# Mutating an antibody Fv against a prophage protein

The target is a prophage protein from Enterobacteriaceae.

Target sequence: MTVNKPMTGEQLDELMTIAVNMQRDSEKVSDRPAAMFAYAVQVAVLELRNLRTNVAAQVADTTSLKHAQA

Starting Fv, numbered sequentially along each chain: VH: EVQLVESGGGLVQPGGSLRLSCAASGFTFSSHFMHWVRQAPGKGLEWVSAISGSFGVIYYADSVKGRFTISRDNSKNTLYLQMNSLRAEDTAVYYCARFPILKKEPSPEDYVWGQGTLVTVSS VL: DIQMTQSPSSLSASVGDRVTITCQASQDISSYLNWYQQKPGKAPKLLIYDATSLATGVPSRFSGSGSGTDFTFTISSLQPEDIATYYCQQAKLLPVTFGQGTKVEIK

This is the structural model for those sequences.
């Protein structure tokens, strides 16, 4: 069984930077498959960031409600 | 505290080689882009190269492609610049730097520069 | 590549004067623009990041504004210790690029 660690925010920032530059470079040489892959990575990173933000906000709200009710 | 300390600068003849090192401390080195930036005497800042922390992705300025090689050893928290086929125009102070690219919410702690190491290429 | 055109190349002003330096990007860089101060023999020092945000410990007479392609750096009241060369830096795309620098002197 493989234990997976979530990517850190710093790693996601790096991945976004790499993907944006890969798309630009791939388009310069007309490599459509690489450009589309780089774009798909950007979309995935943005979706992951949004999901993590929503989960963090929900955890904070739940914690605040528990302290207020105690 | 976060520190970057360059070493390995010196005097070298044209066509020669030199290897620069940058010792990093106080942060998770493996998670950050690292940069080399140089400044020729009396001139402005020129970005030279960058390497990703986790993904092995490397970028070079056109002026150094094919001659310089950036690398890192994450187990030693050290960034390297191997400089081959040196020319007089490579004479500069070389800075090791950490700074973000395309970061949504950067902070002032993301920006770190070393003191620089002087490379002189002269006959 | 993104070119950064910084203006003026040098300026001379009196203590207390408002000083303005501009930087123009060759394409849209949103807010991915930093300003550095550099004194002779020293590494660049971050003053402004993300176009408008003041770095820790930097005096409030320093400010940055703009987004997109046109950026402005202002010293509201020039002090003797502000003698330095100032650089803008775009941090949106690789290769990273700097303006050519603005040397600021006191009359």
């Amino acid at each position: 069984m493989t234990v997976n660690k979530p990517m850190t925010g710093e790693q996601l920032d790096e991945l976004m930077t790499i993907a944006v530059n890969m798309q630009r470079d791939s388009e310069k040489v007309s490599d459509r498959p690489a450009a589309m892959f780089a774009y798909a990575v950007q979309v995935a990173v943005l979706e992951l960031r949004n999901l993590r933000t929503n989960v963090a906000a929900q955890v904070a709200d739940t914690t605040s409600l528990k302290h207020a009710q105690a | 505290e976060v520190q970057l300390v360059e070493s390995g600068g010196g005097l070298v003849q044209p066509g020669g080689s030199l290897r620069l090192s940058c010792a990093a401390s106080g942060f998770t080195f493996s998670s950050h882009f690292m940069h080399w930036v140089r400044q020729a005497p009396g001139k402005g800042l020129e970005w030279v190269s960058a390497i990703s922390g986790s993904f092995g992705v490397i970028y070079y300025a056109d002026s150094v492609k094919g001659r310089f090689t950036i690398s890192r050893d994450n187990s030693k928290n050290t960034l390297y610049l191997q400089m081959n086929s040196l020319r007089a125009e490579d004479t500069a102070v070389y800075y090791c730097a950490r700074f973000p690219i395309l970061k949504k919410e950067p902070s002032p702690e993301d920006y770190v520069w070393g003191q620089g190491t002087l490379v002189t290429v002269s006959s | 590549d993104i070119q950064m055109t910084q203006s003026p190349s040098s300026l001379s002003a009196s203590v207390g004067d408002r000083v303005t330096i501009t930087c123009q990007a060759s394409q849209d860089i949103s807010s991915y623009l930093n300003w550095y101060q550099q004194k002779p023999g020293k590494a660049p020092k971050l003053l402004i990041y993300d176009a408008t945000s003041l770095a820790t410990g930097v005096p409030s007479r320093f400010s940055g504004s703009g987004s997109g392609t046109d950026f402005t750096f202002t010293i509201s009241s020039l002090q003797p210790e502000d003698i330095a060369t100032y650089y803008c830096q775009q941090a949106k795309l690789l290769p990273v690029t700097f303006g050519q620098g603005t040397k600021v002197e006191i009359k």

All structures and effects described here are computed predictions, and none has been confirmed by experiment.

## Light-chain L94F

Light-chain L94F scores above the starting design and becomes the reference. Like the leucine it replaces in CDR-L3, the phenylalanine rests against target N21 and forms backbone hydrogen bonds with target N21 and R24. The new contact lies elsewhere, between heavy-chain F55 and target Q11. The larger ring may adjust how the Fv sits, but its own contacts do not explain the gain.

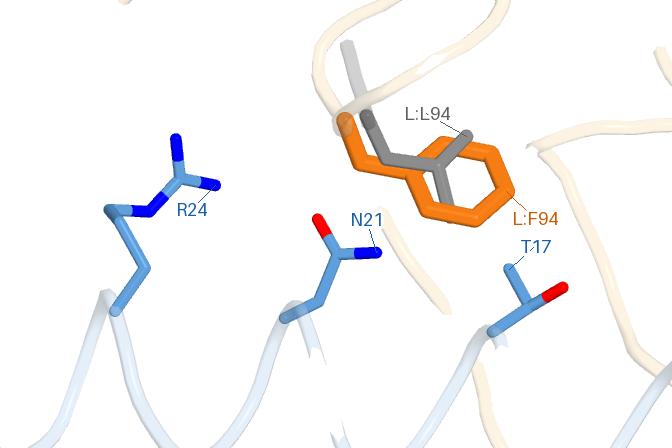
Light-chain L94F, with the old side chain in gray, the new one in orange and target T17, N21 and R24 in blue. These views use one predicted model apiece and draw its polar contacts as dashes; the description keeps to bonds found in a majority of the models.

## Heavy-chain F33Y

Heavy-chain F33Y is predicted to weaken binding and is set aside. In the reference, this CDR-H1 phenylalanine lies across target E14, T17 and I18, with a backbone hydrogen bond to E14. The tyrosine candidate cannot be placed reliably on the target. Its added hydroxyl may lack room or a polar partner against the helix.

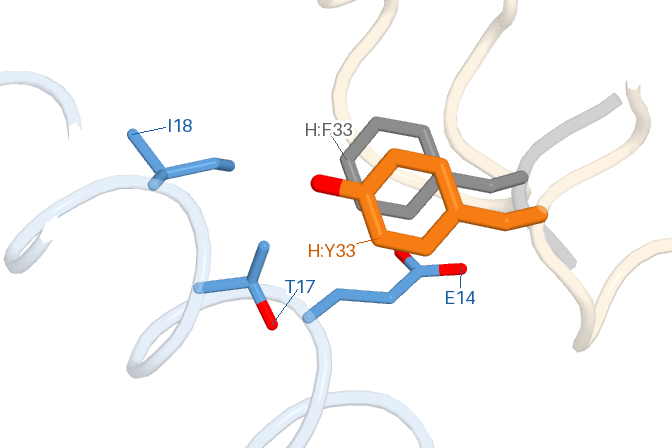
Heavy-chain F33Y beside target E14, T17 and I18.

## Heavy-chain K103T

With heavy-chain K103T, predicted affinity decreases, so the lysine stays. From CDR-H3, it lies against target D13, where its positive charge can complement the carboxylate. The short, neutral threonine touches target V20 instead, and the Fv adopts a different pose. This suggests that the lysine helps fix the loop's position along the helix.

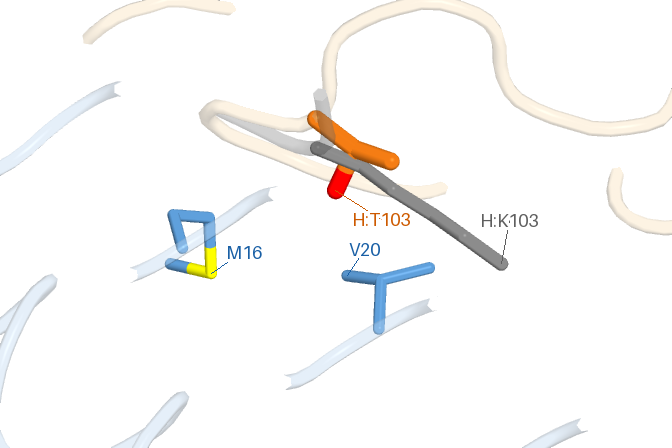
Heavy-chain K103T near target M16 and V20, with the previous binder superimposed on the new pose.

## Heavy-chain S54P

The calculation disfavors heavy-chain S54P, and the reference stands. The CDR-H2 serine makes a backbone hydrogen bond with target E14, whereas the proline candidate has no dependable binding geometry. Proline lacks an amide hydrogen and restricts backbone rotation, either of which could disturb the loop's fit around the glutamate.

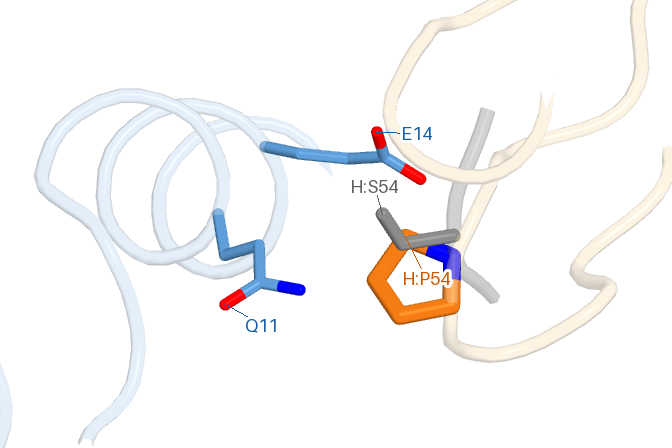
Heavy-chain S54P with target Q11 and E14.

## Heavy-chain S52R

Heavy-chain S52R scores far below the reference and is dropped. The small CDR-H2 serine only grazes target E14 and I18, and with arginine the arrangement of the complex becomes uncertain. Although a positive charge might seem to suit the nearby glutamate, a salt bridge also needs space, and arginine is probably too long for this spot.

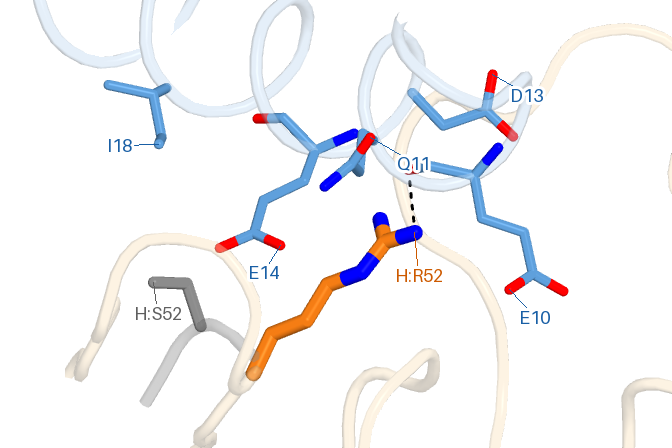
Heavy-chain S52R among target E10, Q11, D13, E14 and I18.

## Heavy-chain F55M

Heavy-chain F55M leaves predicted affinity essentially unchanged, and the reference keeps phenylalanine. This CDR-H2 ring spans target M7, Q11, E14, L15 and I18, while methionine retains only L15 and I18. Covering these aliphatic residues may be the side chain's main contribution, a job that a flexible hydrophobic group can also do.

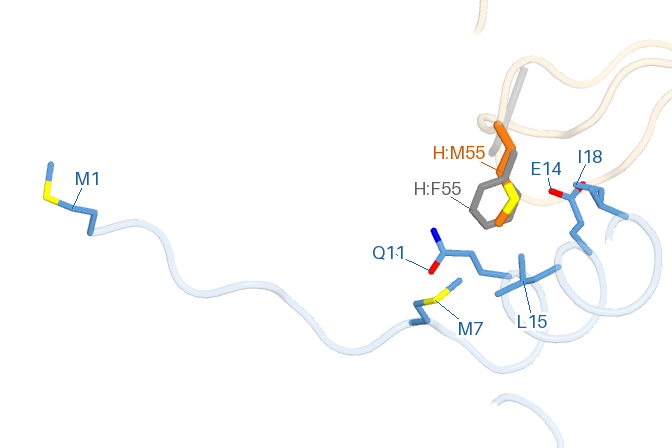
Heavy-chain F55M with target M1, M7, Q11, E14, L15 and I18.

## Light-chain L93V

Light-chain L93V underperforms in silico and is not kept. The CDR-L3 leucine leans on target R24, whose long side chain offers a nonpolar surface below its charged tip. No trustworthy pose emerges with valine. It is also hydrophobic, but being shorter and branched nearer the backbone, it may fail to reach the arginine.

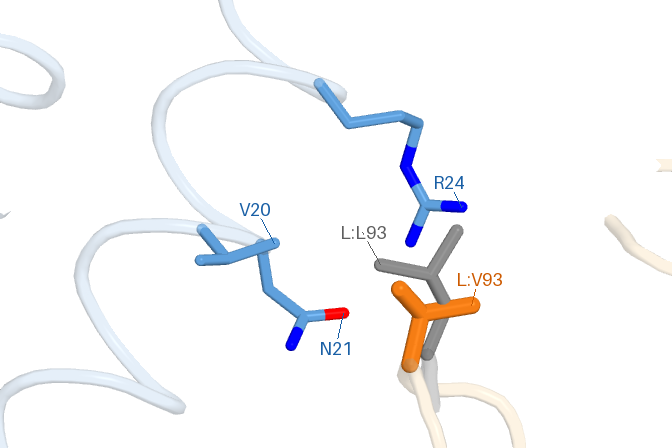
Light-chain L93V overlaid on the earlier design's pose, with target V20, N21 and R24.

## Heavy-chain I101V + K104Q

Heavy-chain I101V + K104Q is predicted to strengthen binding, and both CDR-H3 mutations enter the reference. Valine preserves the isoleucine's packing and backbone hydrogen bond with target T17. Neither lysine nor glutamine at position 104 engages the target consistently, while heavy-chain S31 gains a contact with target E10. Reduced bulk or reduced charge might help the loop settle, but the contacts give no clear cause, and neither mutation can be credited alone.

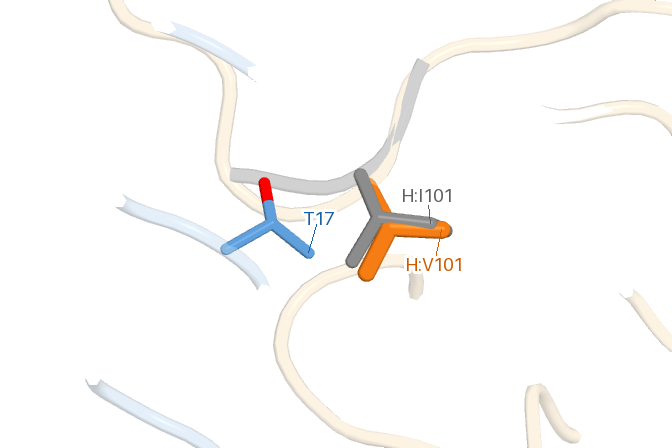
Heavy-chain I101V next to target T17.

## Heavy-chain F55P

Predicted affinity decreases sharply with heavy-chain F55P, which is discarded. Phenylalanine covers target M7, Q11, E14, L15 and I18, but the proline candidate finds no convincing placement. Since methionine is tolerated here, loss of aromaticity is an unlikely explanation. More plausibly, proline both lacks hydrophobic reach and distorts CDR-H2 beside target E14.

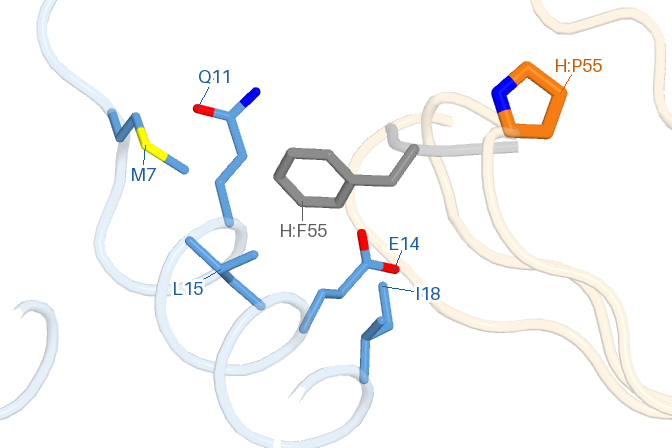
Heavy-chain F55P overlaid on the earlier design's pose, with target M7, Q11, E14, L15 and I18.

## Heavy-chain F33L

Heavy-chain F33L is strongly disfavored by the calculation, leaving the reference as it is. Whereas phenylalanine sits against target E14, T17 and I18, the leucine complex is too uncertain for contacts to be assigned. Hydrophobicity alone appears insufficient: a smaller, branched side chain probably cannot reproduce the ring's flat contact surface.

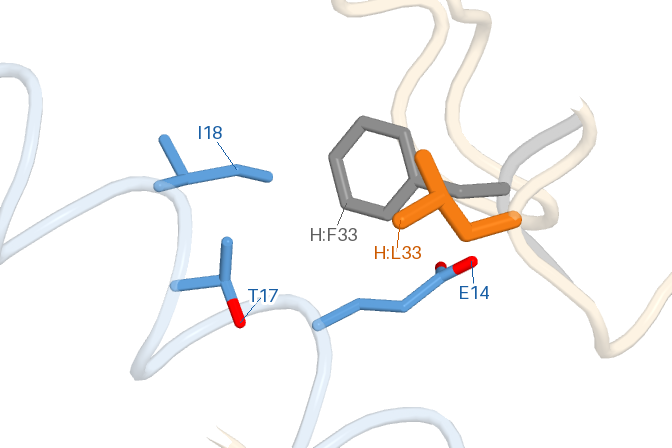
Heavy-chain F33L with target E14, T17 and I18.

## Heavy-chain F33W + light-chain F94L

The candidate carrying heavy-chain F33W + light-chain F94L scores below the reference, and neither mutation is retained. Tryptophan still meets target T17 and I18 but loses both the packing and the backbone hydrogen bond with E14. The restored light-chain leucine keeps its backbone bonds with target N21 and R24 but no longer rests against N21. Heavy-chain F55 also loses touch with target L15.

The bulky indole may displace CDR-H1 from the glutamate. However, the other mutation reverses an earlier gain, so the decline cannot be assigned to tryptophan alone.

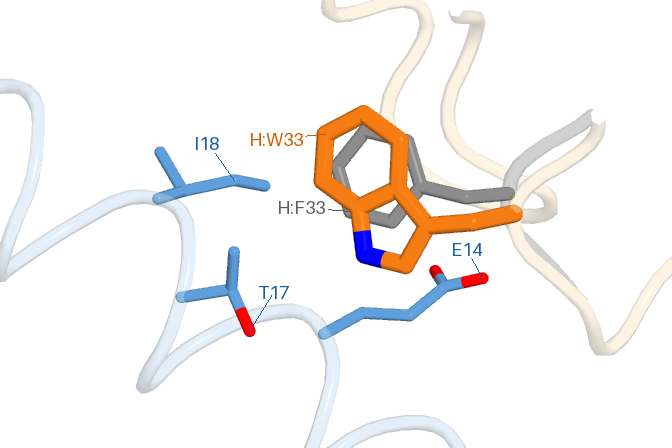
Heavy-chain F33W beside target E14, T17 and I18.

## Heavy-chain K103F

Heavy-chain K103F is predicted to weaken binding greatly and is rejected. The lysine's contact with target D13 gives way to one between the ring and target M16. The pose shifts, and heavy-chain V101 loses its backbone hydrogen bond with target T17. As with threonine, a new nonpolar contact seems a poor exchange for a positive charge beside the aspartate.

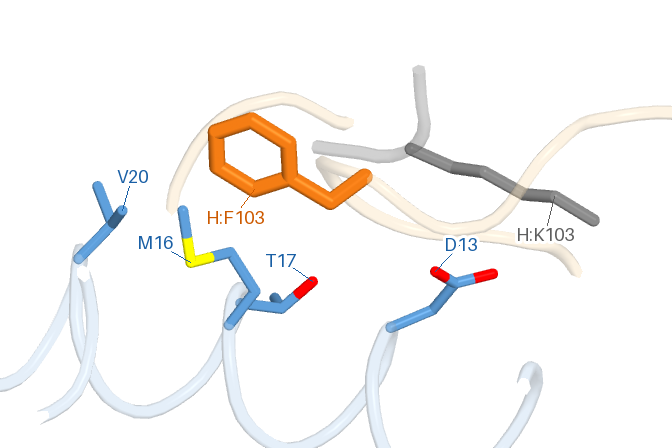
Heavy-chain K103F with target D13, M16, T17 and V20.

## Heavy-chain Y59V

Heavy-chain Y59V underperforms the reference in silico, so tyrosine remains. Its ring extends from CDR-H2 to target N21, whereas valine makes no persistent contact with the target. The shorter side chain probably cannot bridge the gap to the helix.

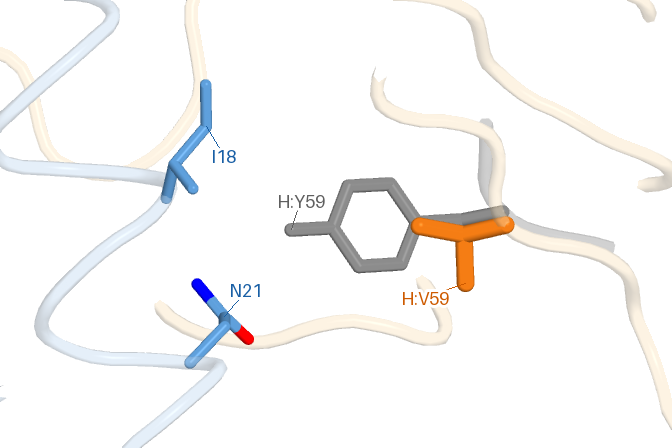
Heavy-chain Y59V near target I18 and N21.

## Heavy-chain L102I

With heavy-chain L102I, predicted affinity increases, and this candidate becomes the reference. The CDR-H3 leucine contacts target M16 and V20. Isoleucine contacts target T17 and V20 and forms a backbone hydrogen bond with T17, while heavy-chain V101 loses its own.

Elsewhere, heavy-chain Q104 gains a hydrogen bond to target R49, light-chain K92 gains a backbone hydrogen bond with target N21, and light-chain F94 reaches target T17. Because leucine and isoleucine are isomers, shape is the likely cause: branching closer to the backbone may reposition the loop and its neighbors.

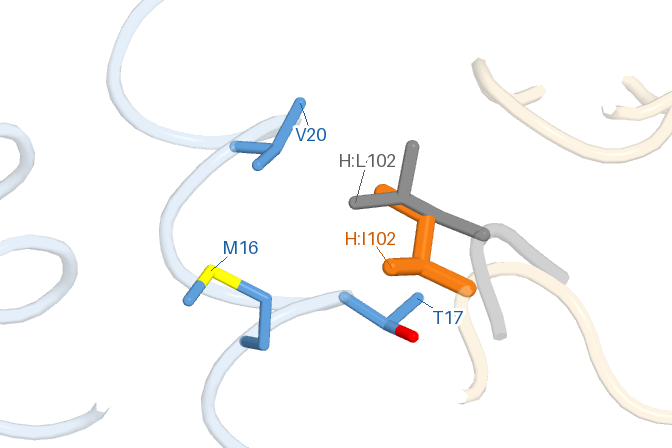
Heavy-chain L102I with target M16, T17 and V20.

## Heavy-chain H32Y

Heavy-chain H32Y scores far below the reference and is not carried forward. The CDR-H1 histidine only brushes target E10 and E14, yet with tyrosine the Fv has no well-defined position on the target. Such light contacts do not account for so large a loss. The bigger ring might disturb the loop that presents heavy-chain F33.

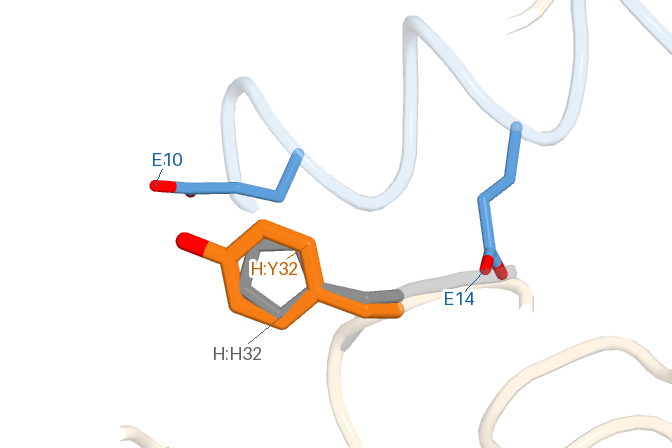
Heavy-chain H32Y overlaid on the earlier design's pose, with target E10 and E14.

## Heavy-chain F29V

Heavy-chain F29V is favored by the calculation and joins the reference. Neither residue at this CDR-H1 position is in regular contact with the target, so the effect is presumably indirect. Heavy-chain S52 now lies against target E14 and hydrogen bonds to it, and heavy-chain S54 gains a hydrogen bond to target Q11.

In exchange, heavy-chain F33 loses its backbone bond with target E14, and heavy-chain F55 and Y59 lose contact with target Q11 and N21, respectively. Position 29 usually points into the antibody domain, so a smaller residue may let the adjacent loops settle differently.

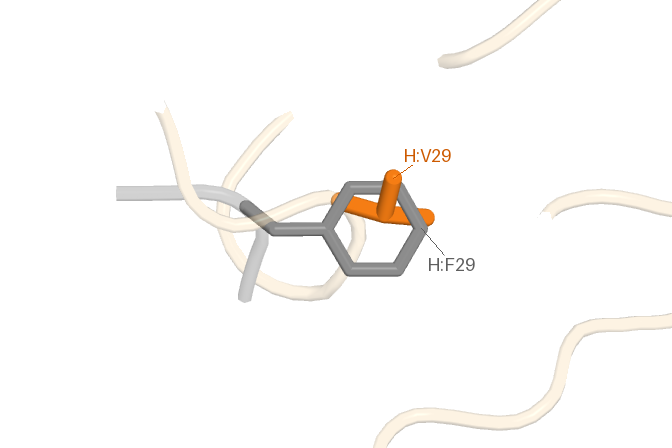
Heavy-chain F29V, with no target residue close enough to be drawn.

## The resulting design

The best design combines heavy-chain F29V + I101V + L102I + K104Q with light-chain L94F. It scores far above the starting Fv, and its interface is predicted with confidence.

Final sequence: VH: EVQLVESGGGLVQPGGSLRLSCAASGFTVSSHFMHWVRQAPGKGLEWVSAISGSFGVIYYADSVKGRFTISRDNSKNTLYLQMNSLRAEDTAVYYCARFPVIKQEPSPEDYVWGQGTLVTVSS VL: DIQMTQSPSSLSASVGDRVTITCQASQDISSYLNWYQQKPGKAPKLLIYDATSLATGVPSRFSGSGSGTDFTFTISSLQPEDIATYYCQQAKLFPVTFGQGTKVEIK

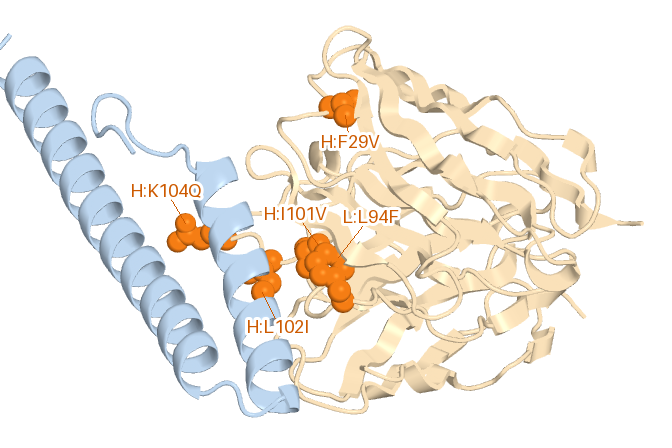
The whole final complex, with the target in pale blue, the binder in pale orange and side chains that differ from the start as orange spheres.

## What this target wants from a binder

The predictions favor a binder that follows the target helix from Q11 to R24, combining hydrogen bonds with closely fitted hydrophobic side chains. Around target Q11 and E14, they favor the small, hydrogen-bonding heavy-chain residues S52, G53 and S54. Phenylalanine is preferred at heavy-chain 33, against target E14 and T17. Heavy-chain 55, which covers target I18 alongside heavy-chain V57, suits a hydrophobic side chain with reach, either phenylalanine or methionine.

In CDR-H3, the favored arrangement places β-branched V101 and I102 against target T17, with I102 also covering target M16 and V20 in the final model. Heavy-chain K103 supplies a positive charge beside target D13, and heavy-chain Q104 offers a polar partner to target R49. Light-chain K92, L93 and F94 engage target N21 and R24 through backbone hydrogen bonds and packing, with leucine preferred to valine at 93 and phenylalanine to leucine at 94. Away from the interface, valine is favored over phenylalanine at heavy-chain 29.

In the heavy chain, the predictions disfavor proline at 54 or 55, arginine at 52, tyrosine at 32, tyrosine or leucine at 33, valine at 59, and threonine or phenylalanine at 103. A residue that scarcely meets the target does not necessarily have room to grow.